# Side-chain changes in a nanobody designed against an LprI-like domain

The surface covered by this nanobody is a largely helical face of a lysozyme inhibitor LprI-like N-terminal domain-containing protein, mixing charged side chains with aromatic and aliphatic ones. All structures and effects on binding described here are predicted by computation, and none has been measured.

Target sequence: MHHQPWIFGLAVTLLLGVGGGSSAARAAPLDCSHIELSEQVDRCAQQDKERADNALNQSYQALLERVHNLYPRSLLQEQEYLGKLKNAQRAWIKYRDSTCVLEAFEVAPGKPAHVTLINRCVTRLSNERSRYLEQLLPQ

Starting nanobody: EVQLVESGGGLVQAGGSLGLSCSASGLTSTPYASGWYRQAPGKQREFVARIYRNGSTSYADTVKGRFTISRDNAKNTVYLQMNSLKPEDTAVYYCSSLWRYGVEYWGQGTLVTVSS

Predicted structure:
């Protein structure tokens, strides 16, 4: 007879091995106009990407609403434009994400620089796309 | 992820009224646009109504003056009030929501049957 084993208690408790000293670095306020540490470079690249991604989607939303305002008497034109715009935006997001993975290829995926290369690429392409969307249709 | 569920479909006599609801779960904000589409047997799905995040609305010509789209952001629900129903309004009604990057979600549909 035998039993059961288990108990558990051991495998789980092993998870708490993280040292207490590691958490301080990620709590610091970020000032991207005064970068002093290499990890701040990586956090600033992520912040820039988030800002560019938000601007991209704000430009997309504003364009959706401009399409409605520009074709008030032609539902067919409104629907056709929106359908093409939706398809173009979805195709473009696939292009952006695949391109940025490609641009980071030469840096190993486990390194902070790999993520930073992706984030900088996403920032650049998203800002370019935002300008393009903002030029579509008269304002 | 985001899931949309239509409700309120059923059988109604011509000239009657019916209200549809589209409940959303998994939302983090108001979609850029929400809409209703319909598909009658043997036909292509067609646009019915849309409400944009800013509150503007668009309607298909075949439903203008009879149908009203509205939204309750607190309940994450979009409504389609259908009045003066005709047999040609018989269809499966689908709700949709349009999001960032052009991502679009669809409900499973609710059947509306308008008898003469």

Residues are numbered sequentially along each chain, without an antibody numbering scheme. In the starting design, the binder's CDR1 places Tyr32 against target Tyr60, Gln61 and Leu64. CDR2 faces target Glu65, His68 and Glu78, beside framework Phe47, which rests on target Leu75 and Gln79. CDR3 extends from target Asp53 and Asn57 to Lys86, Arg90 and Ile93.

Every change is in the binder. Each variant is made from and compared with the parent, meaning the best design so far, which is initially the starting nanobody.

## 1. Tyr52Phe/Asn54Asp

With Tyr52Phe/Asn54Asp, the nanobody is much less likely to bind, by the model, and has no reliable placement. In the parent, CDR2 Tyr52 hydrogen-bonds to target Glu78, and binder Asn54 lies against target Glu65. Phenylalanine lacks the hydroxyl for that bond, while aspartate would put a negative charge beside Glu65. Either could account for the result.

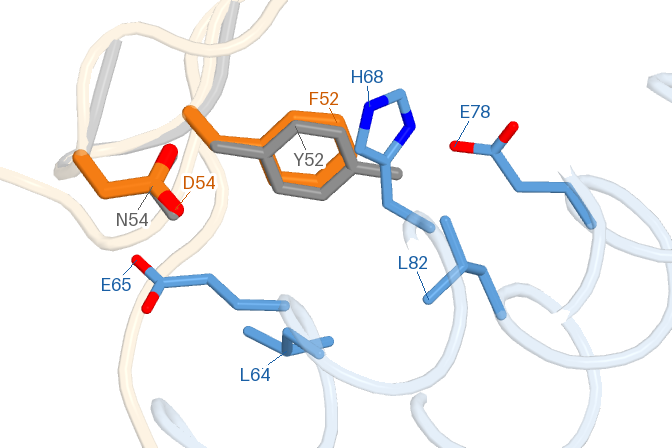
Tyr52Phe/Asn54Asp, laid onto the parent's pose near target Glu65, His68 and Glu78, with old side chains gray, new ones orange and target residues blue. Only one of the repeated predictions is pictured each time, with dashes for its possible hydrogen bonds; some don't hold up in repeat predictions, and the text doesn't count them.

## 2. Arg50Glu/Tyr101Gln

Arg50Glu/Tyr101Gln sharply lowers the predicted likelihood of binding, leaving no dependable pose. CDR2 Arg50 forms a salt bridge with target Glu78 in the parent, so reversing its charge probably turns attraction into repulsion. The CDR3 change also removes a ring that lies against target Asp53, Leu56, Asn57 and Ile93, and the two effects cannot be separated.

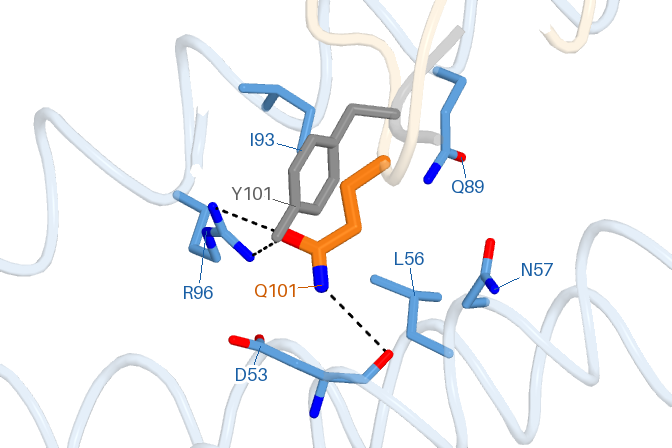
Tyr101Gln near target Asp53, Leu56, Asn57 and Ile93.

## 3. Ser56Tyr/Tyr59Arg/Tyr101Asn

The model rates Ser56Tyr/Tyr59Arg/Tyr101Asn far less likely to bind and cannot place it with confidence. In the parent's CDR2, Ser56 sits against target His68, where a tyrosine might be too bulky, and Tyr59 only grazes target Leu75. Asn101 gives up the aromatic ring in CDR3. The former contacts do not single out a cause.

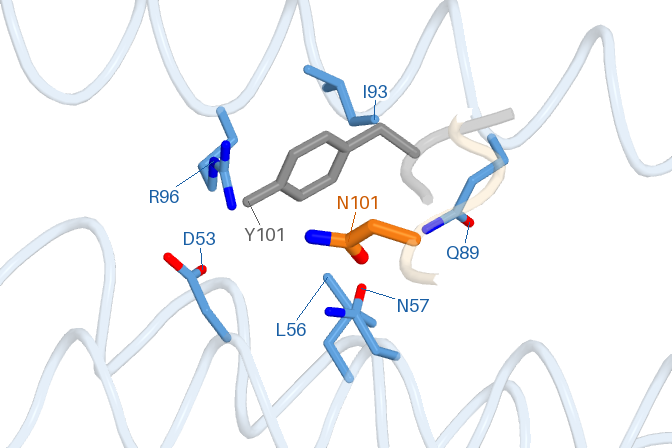
Tyr101Asn beside target Asp53, Asn57 and Ile93.

## 4. Tyr32Leu/Ser58Arg

Binding becomes much less likely in the model with Tyr32Leu/Ser58Arg, and the arrangement of the complex is uncertain. Leucine may cover target Tyr60, Gln61 and Leu64 less well than the flat ring of Tyr32. In CDR2, Arg58 replaces a serine that hydrogen-bonds to target His68 and Glu78, but without a credible pose its own contacts are unknown.

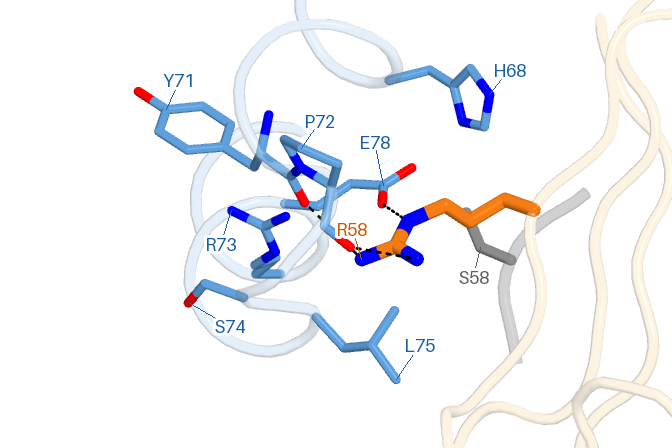
Ser58Arg near target His68, Tyr71, Pro72, Leu75 and Glu78.

## 5. Thr30Pro/Asn54Ser/Ser58Arg

Thr30Pro/Asn54Ser/Ser58Arg is more likely to bind, by the model, and becomes the parent. Arg58 trades the serine's hydrogen bonds for a salt bridge with target Glu78 and a hydrogen bond to the backbone of target Tyr71, while lying along His68, Pro72 and Leu75. A long, positive side chain seems well suited to this patch, which casts suspicion on Leu32 in variant 4.

Binder Ser54 keeps the backbone hydrogen bond to target Glu65 and adds one through its side chain. Position 30 in CDR1 makes no lasting contact before or after, and binder Gly102 loses its backbone bond to target Arg90. The gain belongs to the three changes together.

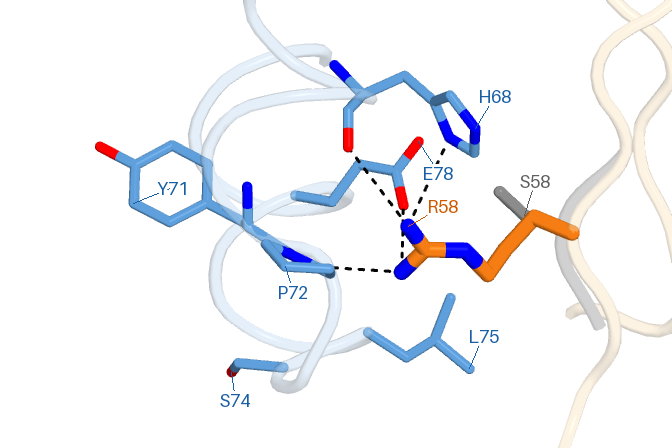
Ser58Arg with target His68, Tyr71, Pro72, Leu75 and Glu78.

## 6. Arg50Thr/Glu104Val

For Arg50Thr/Glu104Val, the model finds binding far less likely and settles on no trustworthy pose. Both changes remove a salt-bridge partner: binder Arg50 pairs with target Glu78, and CDR3 Glu104 with target Lys86. Short, neutral side chains cannot replace these pairings, although their separate importance is unresolved.

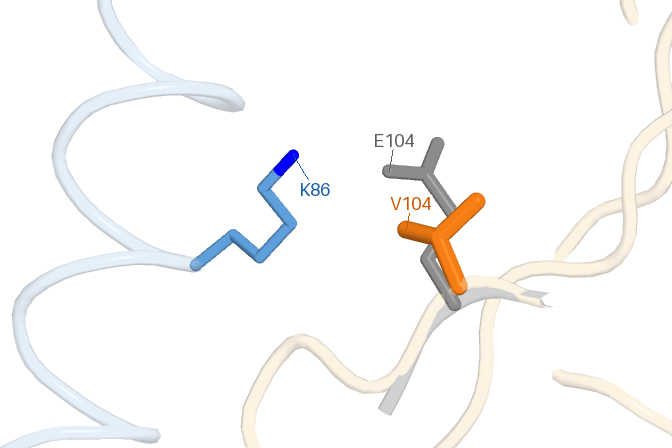
Glu104Val, laid onto the parent's pose beside target Lys86.

## 7. Leu98Asn/Tyr101Asn

Leu98Asn/Tyr101Asn leaves the predicted likelihood of binding about the same, and the parent is retained. In CDR3, Asn98 loses the leucine's contacts with target Leu64 and Lys86. Asn101 gives up target Asp53 and Leu56 but still touches Ile93, keeps the backbone bond to Asn57, and adds hydrogen bonds to Asn57 and Arg90. Binder Arg100 also gains a hydrogen bond to target Asn54. New polar contacts may offset the lost packing, and the ring at 101 appears dispensable in this setting.

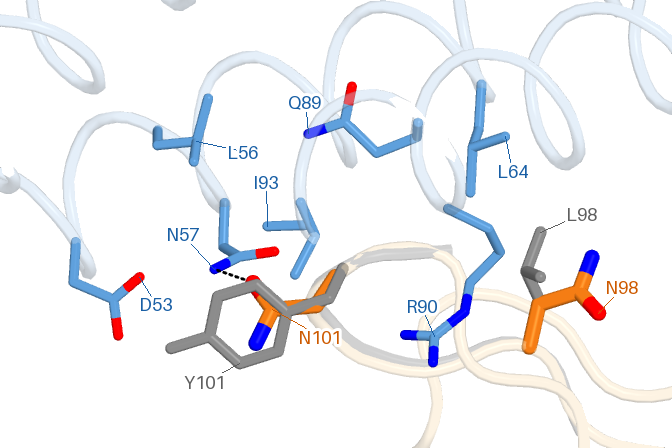
Leu98Asn/Tyr101Asn among target Asp53, Asn57, Leu64, Arg90 and Ile93.

## 8. Trp99Tyr/Gly102Trp

A large drop in the modelled chance of binding follows Trp99Tyr/Gly102Trp, with no convincing placement. Both CDR3 positions touch the target only lightly in the parent, Trp99 at Tyr60 and Gly102 at Tyr60, Lys86, Gln89 and Arg90. The space around the glycine may be too small for tryptophan, though the change at 99 could also disturb the loop.

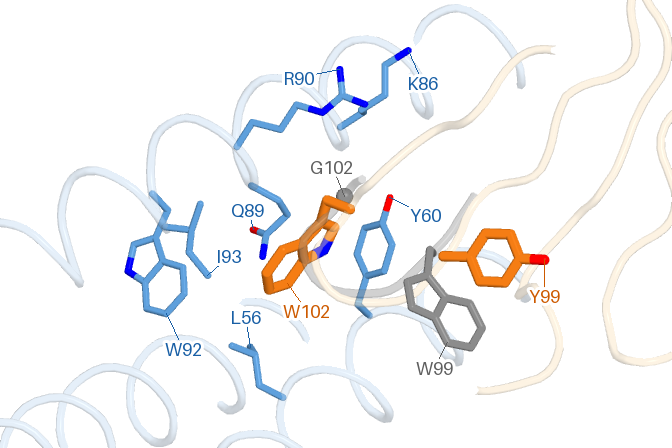
Trp99Tyr/Gly102Trp near target Tyr60, Lys86, Gln89 and Arg90.

## 9. Tyr32Trp/Ser56Asn

Tyr32Trp/Ser56Asn is predicted to be much less likely to bind, and its position on the target is unresolved. Tryptophan preserves aromatic character at 32, but its larger ring system may not fit against target Tyr60, Gln61 and Leu64. Binder Ser56 only brushes target His68 in this parent, so its contacts say little about the role of Asn56.

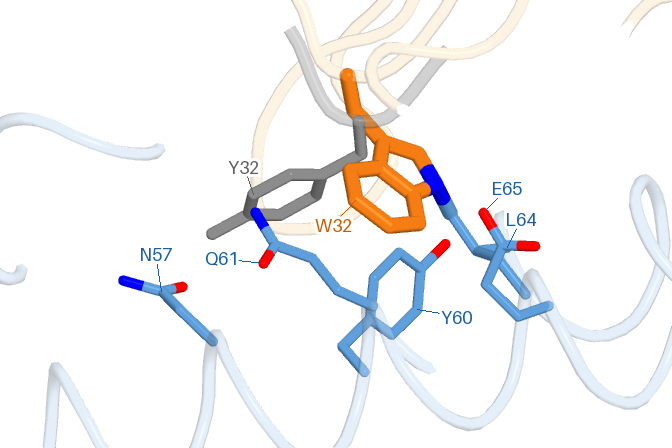
Tyr32Trp beside target Tyr60, Gln61 and Leu64.

## 10. Tyr32Phe/Val103Ile

The model judges Tyr32Phe/Val103Ile more likely to bind, and both changes are carried forward. Phe32 retains the contacts with target Tyr60, Gln61 and Leu64 and adds Asn57, suggesting that the ring serves this site without needing a hydroxyl. CDR3 Ile103, like the valine, only skims target Arg90. The visible difference is at 32, but neither change is tested alone.

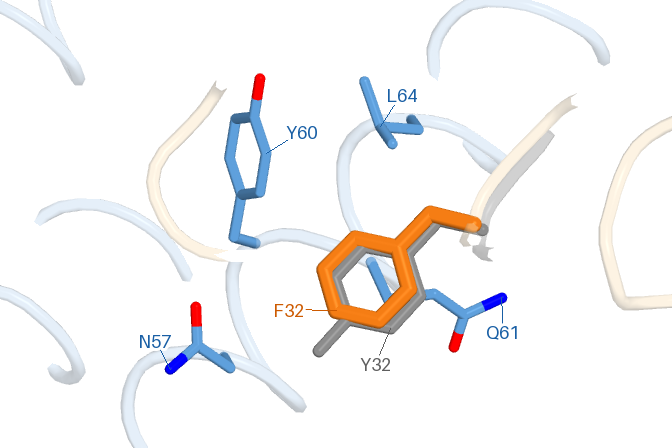
Tyr32Phe against target Asn57, Tyr60, Gln61 and Leu64.

## 11. Arg50Lys/Ser54Leu

With Arg50Lys/Ser54Leu, predicted binding is far less likely. Lys50 keeps the positive charge yet loses the salt bridge to target Glu78, so arginine's reach and shape probably matter. Leu54 touches target Glu65 without the serine's hydrogen bonds. Binder Ser56 picks up a bond to Glu65, but Arg58 loses one to the backbone of target His68, and binder Tyr101 lets go of target Asn57.

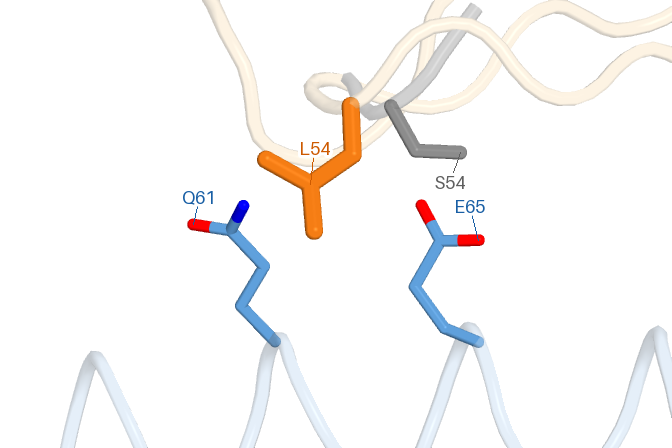
Ser54Leu near target Gln61 and Glu65.

## 12. Arg53Gly/Gly102Ala

Arg53Gly/Gly102Ala raises the modelled likelihood of binding and becomes the parent. In CDR2, Gly53 exchanges the arginine's contact with target Gln61 for a backbone hydrogen bond to target Glu65, perhaps because glycine lets the turn adjust. Ala102 sits firmly against target Tyr60, Lys86, Gln89 and Arg90, which glycine hardly reached. A methyl group appears to fill this small space. Binder Tyr101 loses contact with target Leu56, and the benefit cannot be assigned to either change alone.

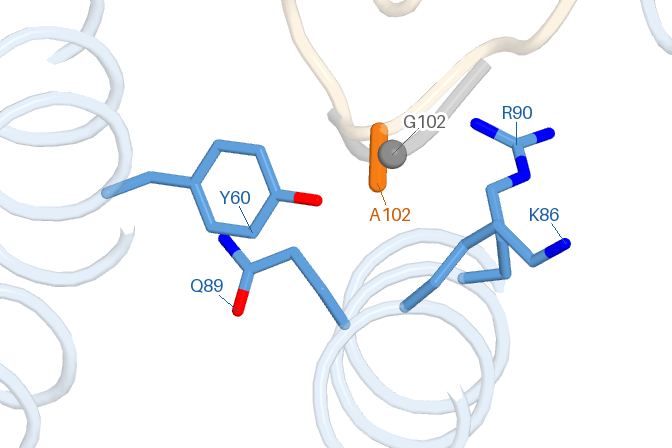
Gly102Ala among target Tyr60, Lys86, Gln89 and Arg90.

## 13. Tyr101Leu/Ile103Phe/Tyr105Trp

By the model, Tyr101Leu/Ile103Phe/Tyr105Trp is much less likely to bind. Leu101 keeps target Ile93 and the backbone bond to Asn57, but loses Pro5, Ile7 and the hydrogen bonds to Asp53 and Arg90. Phe103 touches target Leu10 in place of Pro5, and position 105 stays out of steady contact. Binder Ala102 gains a backbone bond to target Arg90, yet it and Leu98 both lose target Lys86. CDR3 may be seated less well, and leucine cannot offer the side-chain hydrogen bonding of tyrosine or asparagine.

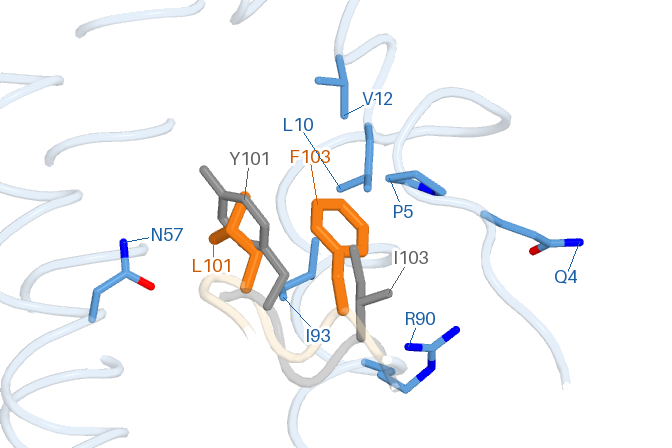
Tyr101Leu/Ile103Phe near target Pro5, Leu10, Asn57, Arg90 and Ile93.

## 14. Phe32Leu/Tyr52Arg

Phe32Leu/Tyr52Arg greatly reduces the computed chance of binding. Leu32 no longer reaches target Leu64. Arg52 forms salt bridges with target Glu65 and Glu78, but binder Gly53 and Ser54 lose their backbone bonds to Glu65, and Phe47 loses target Gln79. The new charge pairs may come at the cost of the fit of CDR2. Added contacts from binder Tyr101 to target Leu56, Tyr60 and Arg96 do not compensate.

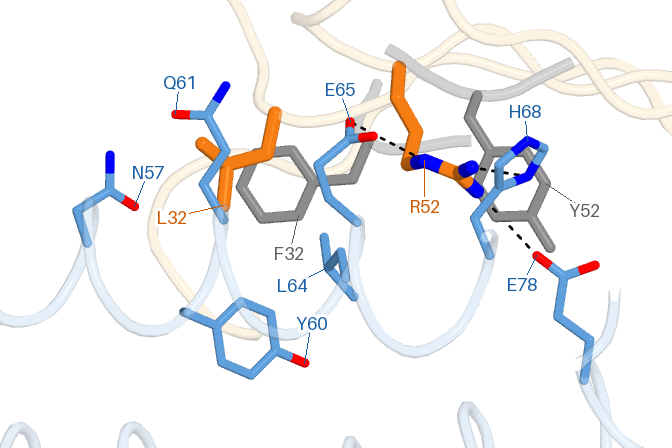
Phe32Leu/Tyr52Arg with target Tyr60, Leu64, Glu65, His68 and Glu78.

## 15. Tyr52Arg/Ser54Thr/Ile103Leu

The model considers Tyr52Arg/Ser54Thr/Ile103Leu less likely to bind. Arg52 pairs with target Glu65 and hydrogen-bonds to His68, but lacks the tyrosine's contacts with Leu64 and Glu78. Binder Thr54 and Gly53 make no hydrogen bonds to Glu65, and Arg58 loses the backbone of target Tyr71. Leu103 rests on target Arg90 instead of Pro5. Again, a new salt bridge accompanies a loss of hydrogen bonds along CDR2.

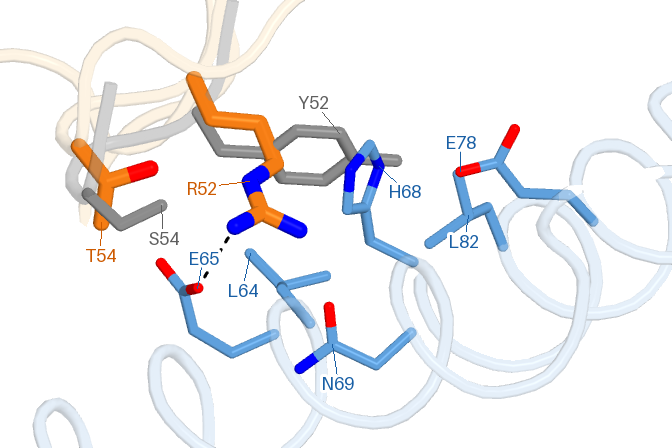
Tyr52Arg/Ser54Thr near target Leu64, Glu65, His68 and Glu78.

## 16. Phe32Tyr/Tyr52Arg/Gly53Leu

Binding is less likely, in the model, with Phe32Tyr/Tyr52Arg/Gly53Leu. Tyr32 touches the same residues as phenylalanine, which points toward CDR2 as the cause. Arg52 bridges to target Glu65 but loses Leu64 and Glu78, while Leu53 leans on target Gln61. The backbone bonds from binder positions 53 and 54 to Glu65 disappear, as do the contacts of Arg58 with target His68 and Tyr71.

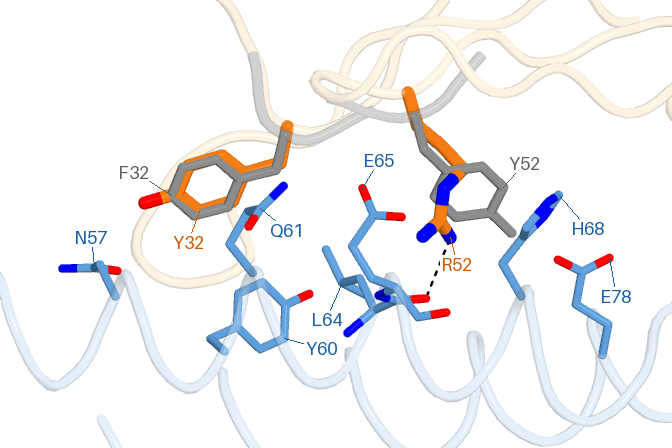
Phe32Tyr/Tyr52Arg with target Tyr60, Gln61, Leu64, Glu65 and Glu78.

## 17. Tyr52Arg/Gly53Gln/Ala102Phe

Tyr52Arg/Gly53Gln/Ala102Phe is far less likely to bind, by the model, and yields no reliable complex. It replaces the tyrosine bonded to target Glu78 and the glycine bonded to target Glu65. It also puts a large ring where alanine meets target Tyr60, Lys86, Gln89 and Arg90. Crowding there would agree with variant 8, though the CDR2 changes may contribute as well.

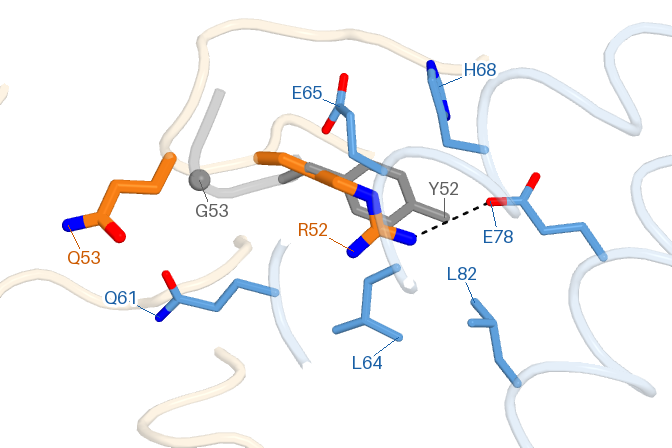
Tyr52Arg/Gly53Gln near target Gln61, Glu65, His68 and Glu78.

## The final design and what the target favors

Variant 12 is the best design, carrying Thr30Pro/Tyr32Phe/Arg53Gly/Asn54Ser/Ser58Arg/Gly102Ala/Val103Ile. By the model, it is far more likely to bind than the starting nanobody, and its interface is predicted with confidence.

Final nanobody: EVQLVESGGGLVQAGGSLGLSCSASGLTSPPFASGWYRQAPGKQREFVARIYGSGSTRYADTVKGRFTISRDNAKNTVYLQMNSLKPEDTAVYYCSSLWRYAIEYWGQGTLVTVSS

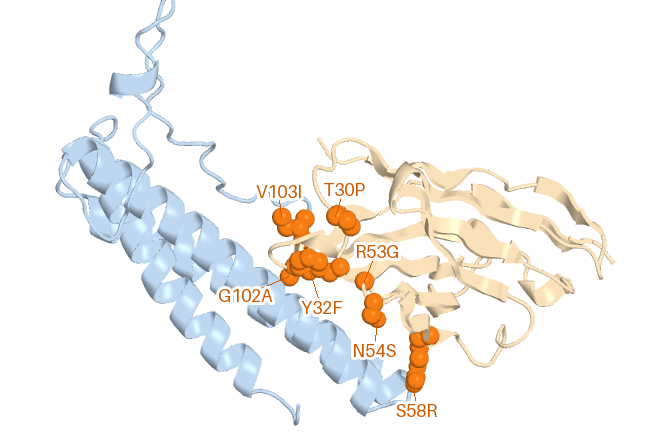
The whole final complex, with the target pale blue, the binder pale orange and side chains that differ from the start shown as orange spheres.

The predictions favor a CDR2 that surrounds target Glu78 with Arg50, the hydroxyl of Tyr52 and Arg58, the last also reaching the backbone of the target loop from Tyr71 to Ser74. They favor small residues, glycine at binder position 53 and serine at 54, that hydrogen-bond to target Glu65. A single aromatic ring at binder position 32, preferably phenylalanine, covers target Tyr60 and Leu64, while binder Phe47 covers target Leu75 and Gln79.

In CDR3, the preferred arrangement has alanine at 102, glutamate at 104 opposite target Lys86, and a side chain at 101 that can hydrogen-bond near target Asp53 and Asn57. Tyrosine serves there, and asparagine is tolerated alongside Leu98Asn.

Because the changes come in combinations, the cautions are inferences. The predictions argue against replacing binder Arg50, even with lysine, or Tyr52, even with an arginine that forms new salt bridges. They also disfavor leucine or tryptophan at 32, acidic or branched residues at 54, and large rings at 102.